A phenylalanine in a loop of the target, a eukaryotic peptidyl-prolyl cis-trans isomerase, offers an aromatic surface to the 120-residue nanobody discussed here. All structures and outcomes are computed predictions, and nothing about binding has been measured.

The target sequence is MPKGKQAPAKGAKASTKTTKDNKEEKQKGCTKIKVRHILCEKQSKILEALAKLEEGKPFSQVATEYSEDKANQGGSLGWVIRGQMCGAFQDVAFNAPVGKYTQPFKTPFGYHIVLVEERK

The starting nanobody is ELQLVESGGGLVQAGGSLTVSCAASGRGFSTYTMGWSRQAPGKERELVAGINRRGRTDYADTVKGRFTISRDNAKNTLYLQMNSLKPEDTAMYYCAATRSRGVVFRAAYWGQGTQVTVSG

Co-folded model of the target and the binder:
Amino acid sequence: MPKGKQAPAKGAKASTKTTKDNKEEKQKGCTKIKVRHILCEKQSKILEALAKLEEGKPFSQVATEYSEDKANQGGSLGWVIRGQMCGAFQDVAFNAPVGKYTQPFKTPFGYHIVLVEERK
Amino acid sequence: ELQLVESGGGLVQAGGSLTVSCAASGRGFSTYTMGWSRQAPGKERELVAGINRRGRTDYADTVKGRFTISRDNAKNTLYLQMNSLKPEDTAMYYCAATRSRGVVFRAAYWGQGTQVTVSG
Repeated sequence: MPKGKQAPAKGAKASTKTTKDNKEEKQKGCTKIKVRHILCEKQSKILEALAKLEEGKPFSQVATEYSEDKANQGGSLGWVIRGQMCGAFQDVAFNAPVGKYTQPFKTPFGYHIVLVEERK
Repeated sequence: ELQLVESGGGLVQAGGSLTVSCAASGRGFSTYTMGWSRQAPGKERELVAGINRRGRTDYADTVKGRFTISRDNAKNTLYLQMNSLKPEDTAMYYCAATRSRGVVFRAAYWGQGTQVTVSG
């Protein structure tokens, strides 16, 4: 059965969500994610990092070793809200499941793997 | 330490064009990822364009194809060319710098902003 397809708000349940709504909070952009990433310019290097993650090595350790973004420890970007990132990185990060690293993806800045650690 | 001062804002008619500039002083402009963010009244600040140290650019979907970010490392200046302006582009525009190499998400430095108002 095709469900009402407004994914984010579950518009099919609109009156319920609208009335008791944390919608005004969503409308203000209050959703936050705590995120880490690995950034590599070359695809071959991000694939090496992926292989280490698949071996079970901790994400922060792999980011320290492989990430070319050295600004933050263990690849941490801290807590971020929508609008602090742009492009495909934001789309991937805000839609990623908590606790699982993503497959590699490309942005104009290079190749990334993302781990969302927490979501509010 | 980097200080950022925006200029070039003003009133423009819908459909028009405007370039805003950001003059950086201090050391190390060429080592930062730079971005333009905007904040409309009652809204959260959002990143609309970013440019990394190598000149690679990314844009928010709402401005793709209309806005162009560029940098001149010899002049320590960041630019935003805005074409096909719409009333919804009305905002305070802020220059931002981050030490992150691949994404602009938490600026280490912000300018004080320049107002762009699009009438019509």

Numbering runs sequentially along each chain, not by an antibody scheme. The phenylalanine is target Phe109, and the binder's CDR2 initially rests against it through Asn52, Arg56 and Asp58, while Arg54 pairs with target Glu41. CDR3 reaches target Asp69, Trp79, Gln84 and Phe89. Every swap is made in the binder, and each candidate is compared with its parent, the best design so far.

What does R56K do in CDR2? The predicted effect is neutral, and the parent stays. Arginine lies against target Pro108 and Phe109, whereas lysine keeps only Phe109. Another long, positively charged side chain seems an adequate substitute.

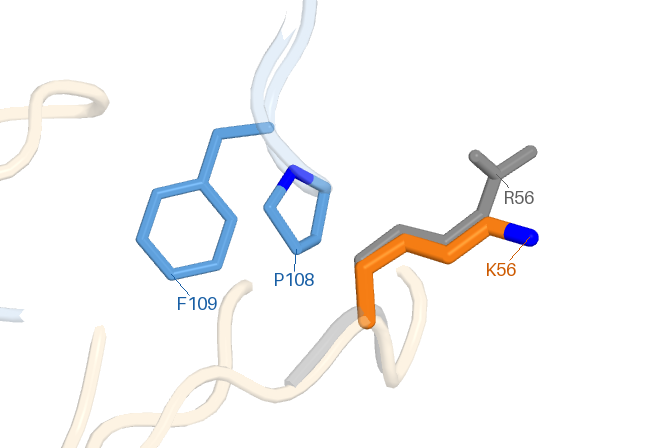
R56K beside target Pro108 and Phe109, with the old side chain in gray, the new one in orange and target residues in blue. Throughout, dashed lines are the polar contacts of just the one model drawn; the text goes by what most predictions agree on, which may be fewer bonds.

How does V103K fare in CDR3? Its predicted effect is strongly negative. Val103 sits against target Phe89, and with lysine the candidate has no reliable placement on the target. A long, charged chain is probably hard to accommodate at this nonpolar contact.

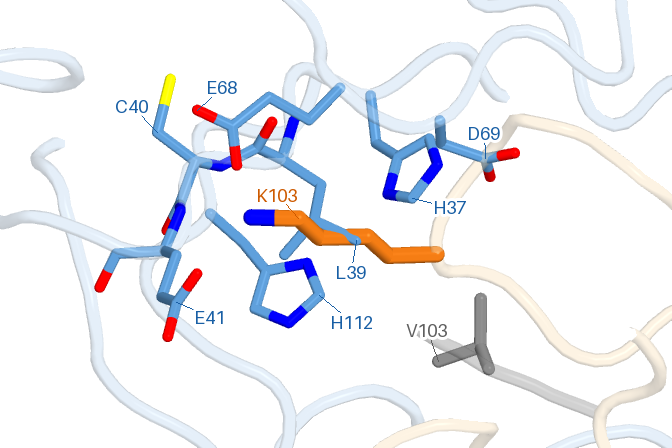
V103K laid onto the parent's pose, near target His37, Leu39, Glu41, Asp69 and His112.

And A107P, further along CDR3? The predicted effect is negative. Neither residue holds a contact with the target, but others change: binder Val103 and Val104 gain target His37 and Gln84, respectively, while binder Asn52 and Arg56 leave target Phe109 and Arg54 loses its salt bridge. Proline restricts the backbone and may reshape CDR3 at the expense of CDR2.

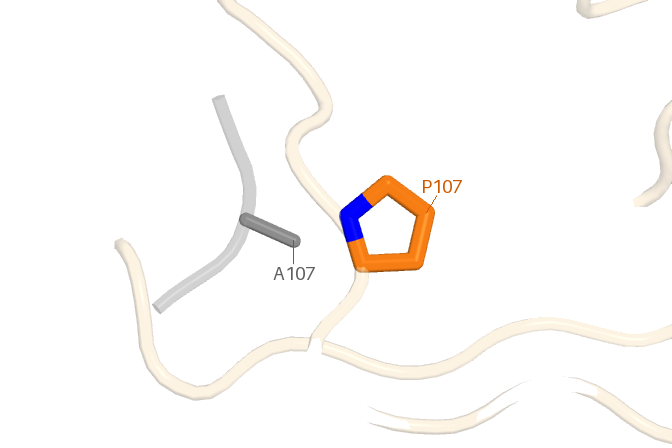
A107P, with no target residue near enough to be drawn.

What happens when R56Q, S100N and G102A come together? The predicted effect is strongly negative, and the candidate's position becomes uncertain. In the parent, Arg56 lies on target Pro108 and Phe109, Ser100 hydrogen-bonds to target Asp69, and Gly102 grazes target Leu39 and Phe109. Lost charge in CDR2 or extra bulk in CDR3 could be responsible, but the swaps cannot be separated.

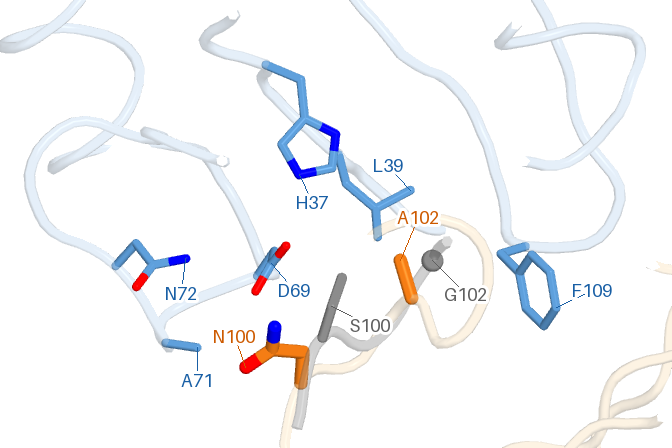
G102A and S100N, with target His37, Leu39, Asp69 and Phe109 among their neighbours.

What about S100D on its own? This swap has a large negative predicted effect. Serine's hydroxyl bonds to target Asp69, whereas aspartate would set one negative charge beside another. That repulsion may be why no dependable complex emerges.

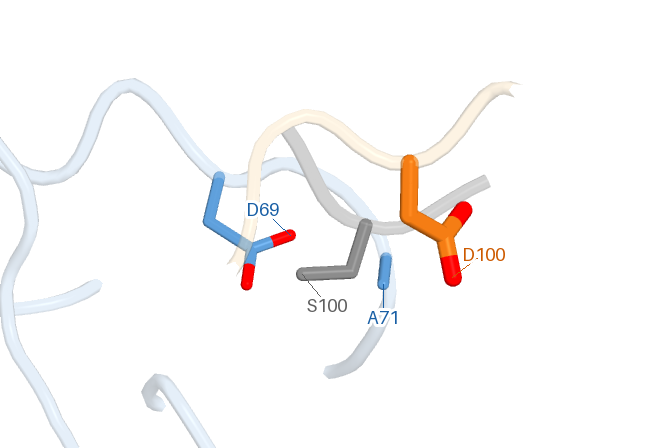
S100D near target Asp69 and Ala71.

What follows from N52V in CDR2? The predicted effect is sharply negative. Asn52 rests on target Phe109, and the valine candidate finds no convincing pose. Although valine might seem suited to an aromatic ring, its branching close to the backbone, or its lack of a polar group, may disturb the loop.

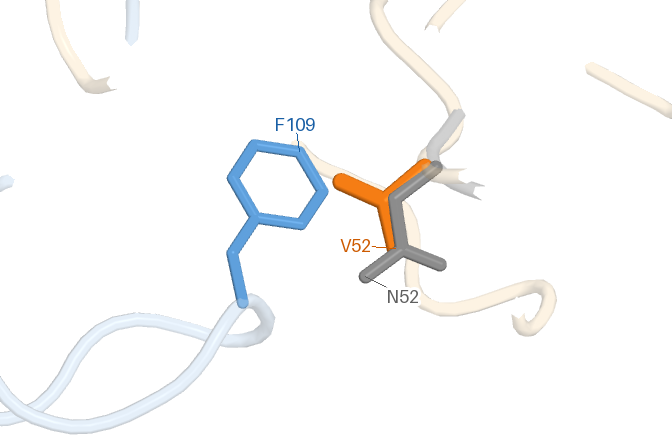
N52V laid onto the parent's pose beside target Phe109.

How does a candidate with R54L, R101S and G102S compare? The predicted effect is negative. Leu54 cannot keep the salt bridge to target Glu41, which binder Arg56 takes up as the nanobody shifts. Ser101 hydrogen-bonds to target Asp69, replacing arginine's backbone bond and packing there, but binder Ser100 loses its own bond. Ser102 only brushes target Asp69 and Phe109. The new contacts apparently fail to repay the losses.

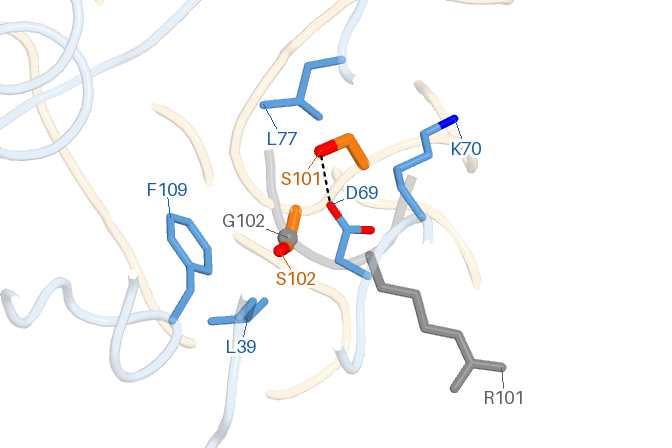
R101S and G102S near target Leu39, Asp69, Lys70, Leu77 and Phe109, with the parent laid onto the new pose.

What does G102S do alone? The predicted effect is positive, and this candidate becomes the parent. Where glycine skimmed target Leu39 and Phe109, serine offers a hydrogen bond to target Asp69, and binder Val104 also settles against target Phe89. The previous setback therefore probably involves R54L, R101S or the way the swaps combine.

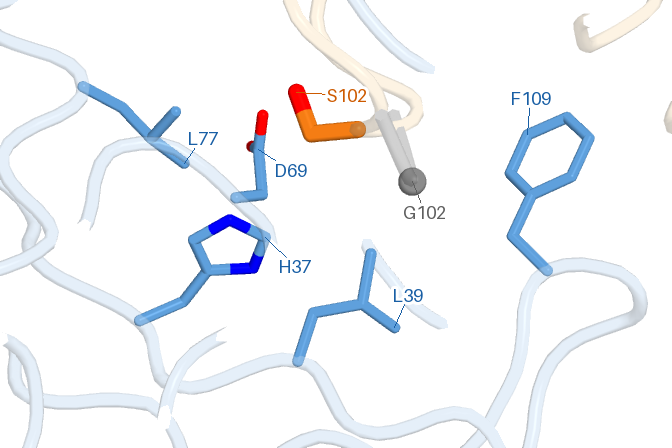
G102S among target His37, Leu39, Asp69, Leu77 and Phe109.

How does R99D in CDR3 turn out? It is strongly negative in predicted effect. Neither side chain makes a lasting target contact, though binder Arg101 stops packing against target Asp69. Reversing a charge may make the loop less suited to this acidic neighbour, but direct contacts do not explain so large a change.

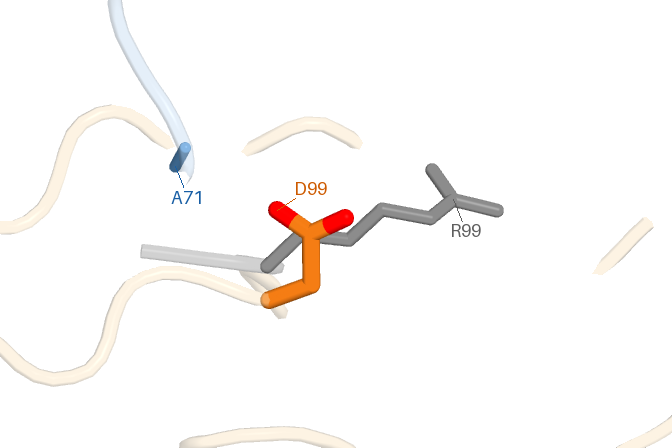
R99D near target Ala71.

What comes of A107E, in the same loop? The predicted effect is neutral, so the parent keeps alanine. Neither residue engages the target steadily, which may leave room for a larger, charged side chain.

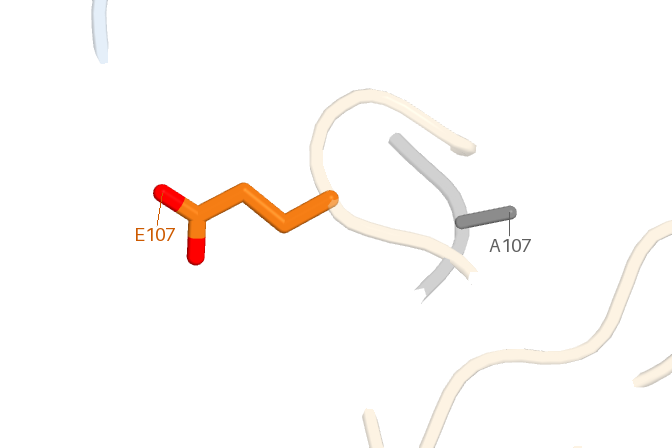
A107E, with no target residue within drawing range.

What if A107E is joined by N52D and T57V in CDR2? The predicted effect is positive, and all three pass into the new parent. Asp52 rests on target Phe109 as asparagine did, Val57 stays at the fringe of target Pro108 and Phe109, and Glu107 has no stable partner. Binder Arg56 even loses a hydrogen bond to the backbone of target Pro108, so the contacts do not explain the gain. A107E was neutral alone, but no single swap can be credited.

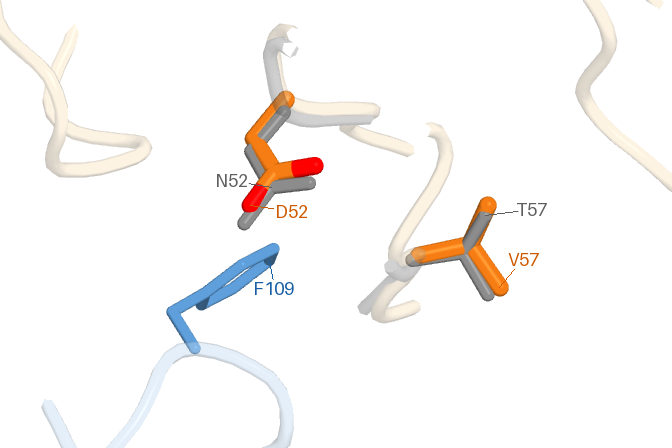
N52D and T57V beside target Phe109.

What results from restoring three original residues with D52N, S102G and E107A? The predicted effect is strongly negative. Asn52 still meets target Phe109 and Ala107 remains unengaged, but Gly102 loses serine's bond to target Asp69. The nanobody moves: its Val103 gains target Phe89 and His112, its Val104 gains target Leu77, and its Arg106 leaves target Gly78. T57V, the only swap left, seems unable to sustain the gains by itself.

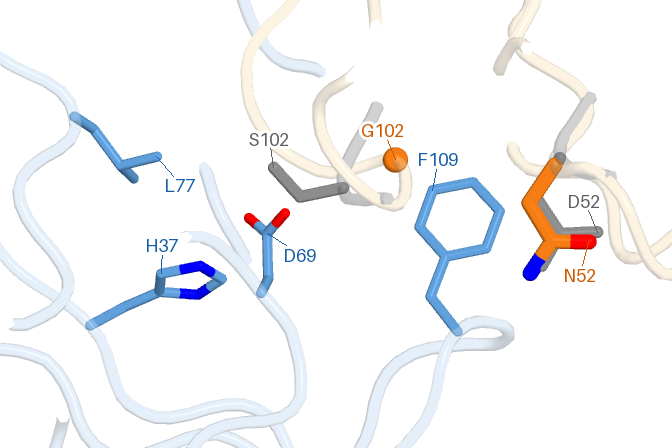
S102G and D52N with target His37, Asp69, Leu77 and Phe109.

Where do Y59E, S100T and F105Y lead? Together they have a large negative predicted effect, leaving no trustworthy pose. In the parent, Tyr59 of CDR2 lightly touches target Cys86 and Gly87, Ser100 bonds to target Asp69, and Phe105 pairs backbone to backbone with target Gln84. The new charge, threonine's methyl group or tyrosine's hydroxyl could each be disruptive.

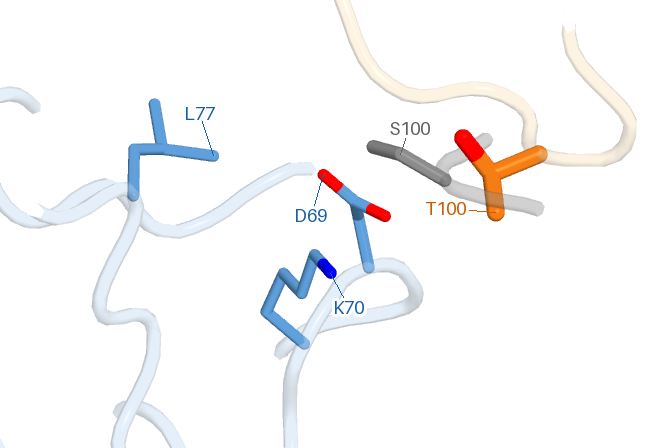
S100T near target Asp69, Lys70 and Leu77.

How does the parent respond to D52E? The predicted effect is strongly negative. Glutamate keeps both the charge and the contact with target Phe109, yet the pose moves and binder Ser102 loses its bond to target Asp69. One extra methylene may be enough to displace the nanobody.

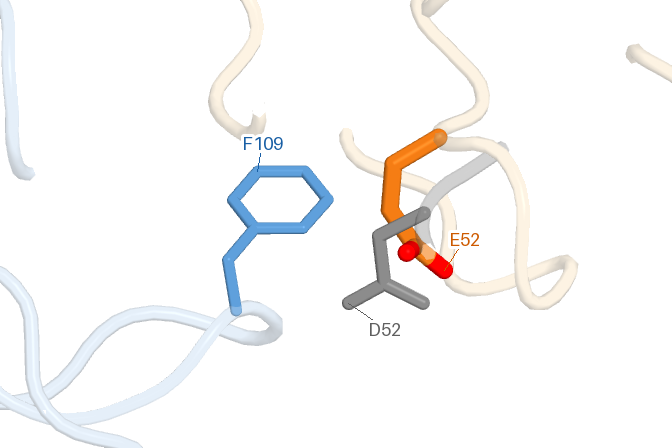
D52E beside target Phe109.

What does R56Y bring to CDR2? Here the predicted effect is negative. In this parent, Arg56 both lies on target Phe109 and forms a salt bridge with target Glu41, and tyrosine preserves only the packing. As the nanobody shifts, its Arg54 gains a hydrogen bond to the backbone of target Phe109, apparently too little to replace the charge pair.

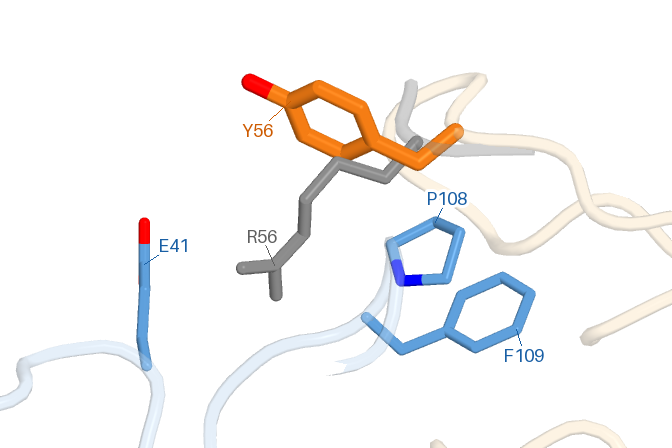
R56Y with target Glu41, Pro108 and Phe109.

How about V103L in CDR3? Its predicted effect is heavily negative. Val103 now rests on target Phe109, and leucine does too, but binder Ser102 loses its bond to target Asp69. The larger side chain may crowd the loop.

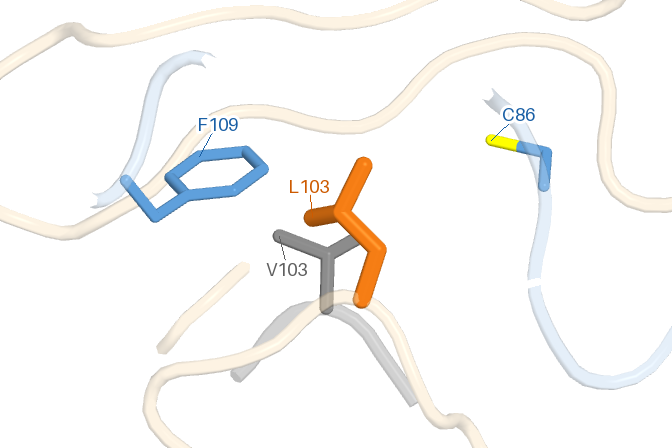
V103L near target Cys86 and Phe109.

What do D52I, V104F and F105H do together? The predicted effect is strongly negative. Ile52 stays against target Phe109, but Phe104 gives up valine's packing on target Met85 and Phe89, and His105 loses the backbone bond to target Gln84. In the altered pose, binder Arg106 also leaves target Gly78 and Val80. This stretch of CDR3 seems to loosen, though no one swap can be blamed.

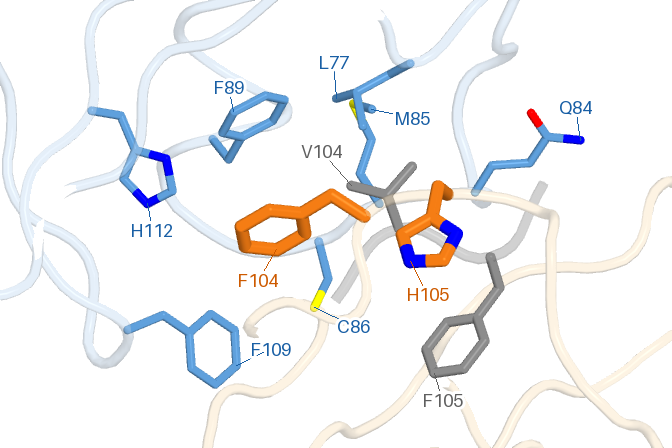
V104F and F105H amid target Leu77, Gln84, Met85, Phe89 and Phe109.

What happens with V103G? The predicted effect is strongly positive, and the swap is kept. Valine's packing on target Phe109 gives way to glancing contact with target Gln84, Met85 and Phe109. Binder Ser102 trades its bond to target Asp69 for packing on target Leu77, so that bond is evidently dispensable here. Since lysine and leucine both fare badly at this position, the loop probably benefits from less bulk or a freer backbone.

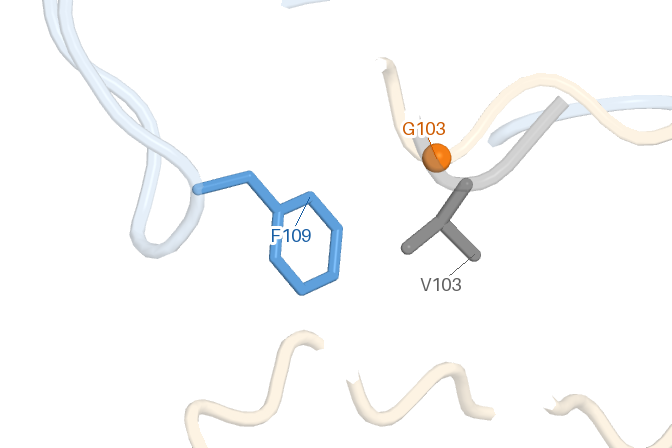
V103G beside target Phe109.

Which design comes out best? It is this last candidate, which carries N52D, T57V, G102S, V103G and A107E. Their combined predicted effect relative to the start is strongly positive, and the interface is modelled with confidence.

Its sequence is ELQLVESGGGLVQAGGSLTVSCAASGRGFSTYTMGWSRQAPGKERELVAGIDRRGRVDYADTVKGRFTISRDNAKNTLYLQMNSLKPEDTAMYYCAATRSRSGVFREAYWGQGTQVTVSG

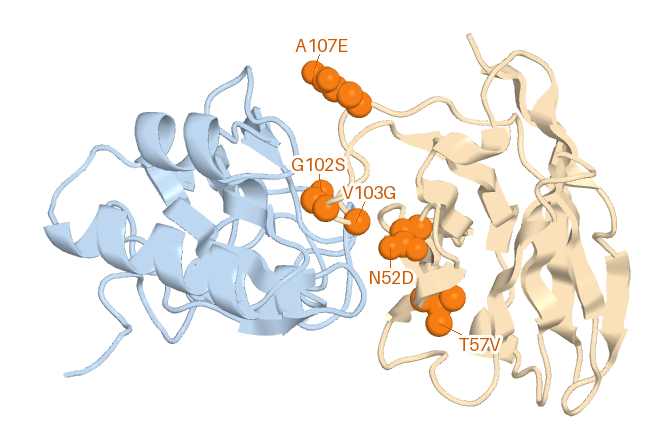
The final complex, with the target in pale blue, the binder in pale orange and side chains that differ from the start as orange spheres.

What, then, does this target want from a binder? In CDR2, the predictions favor Asp52, Arg56 and Asp58 gathered around target Phe109, with Arg54 and Arg56 answering the negative charge of target Glu41. Binder position 52 appears to need a short polar side chain, and position 56 a long positive one. Framework Leu47, never varied, bonds to the backbone of target Gly83 and lies against target Met85 and Cys86.

In CDR3, they favor Ser100 and Arg101 facing target Asp69, serine at 102 and glycine at 103. Binder Val104 supplies compact nonpolar packing on target Met85 and Phe89, while binder Phe105 and Arg106 hydrogen-bond to the target backbone at Gln84 and Trp79, respectively. Binder Glu107 ends up in a salt bridge with target Lys70, although it was neutral when tried alone. The predictions argue against giving the binder aspartate at 99 or 100, leucine or lysine at 103, valine or glutamate at 52, tyrosine at 56, or proline at 107.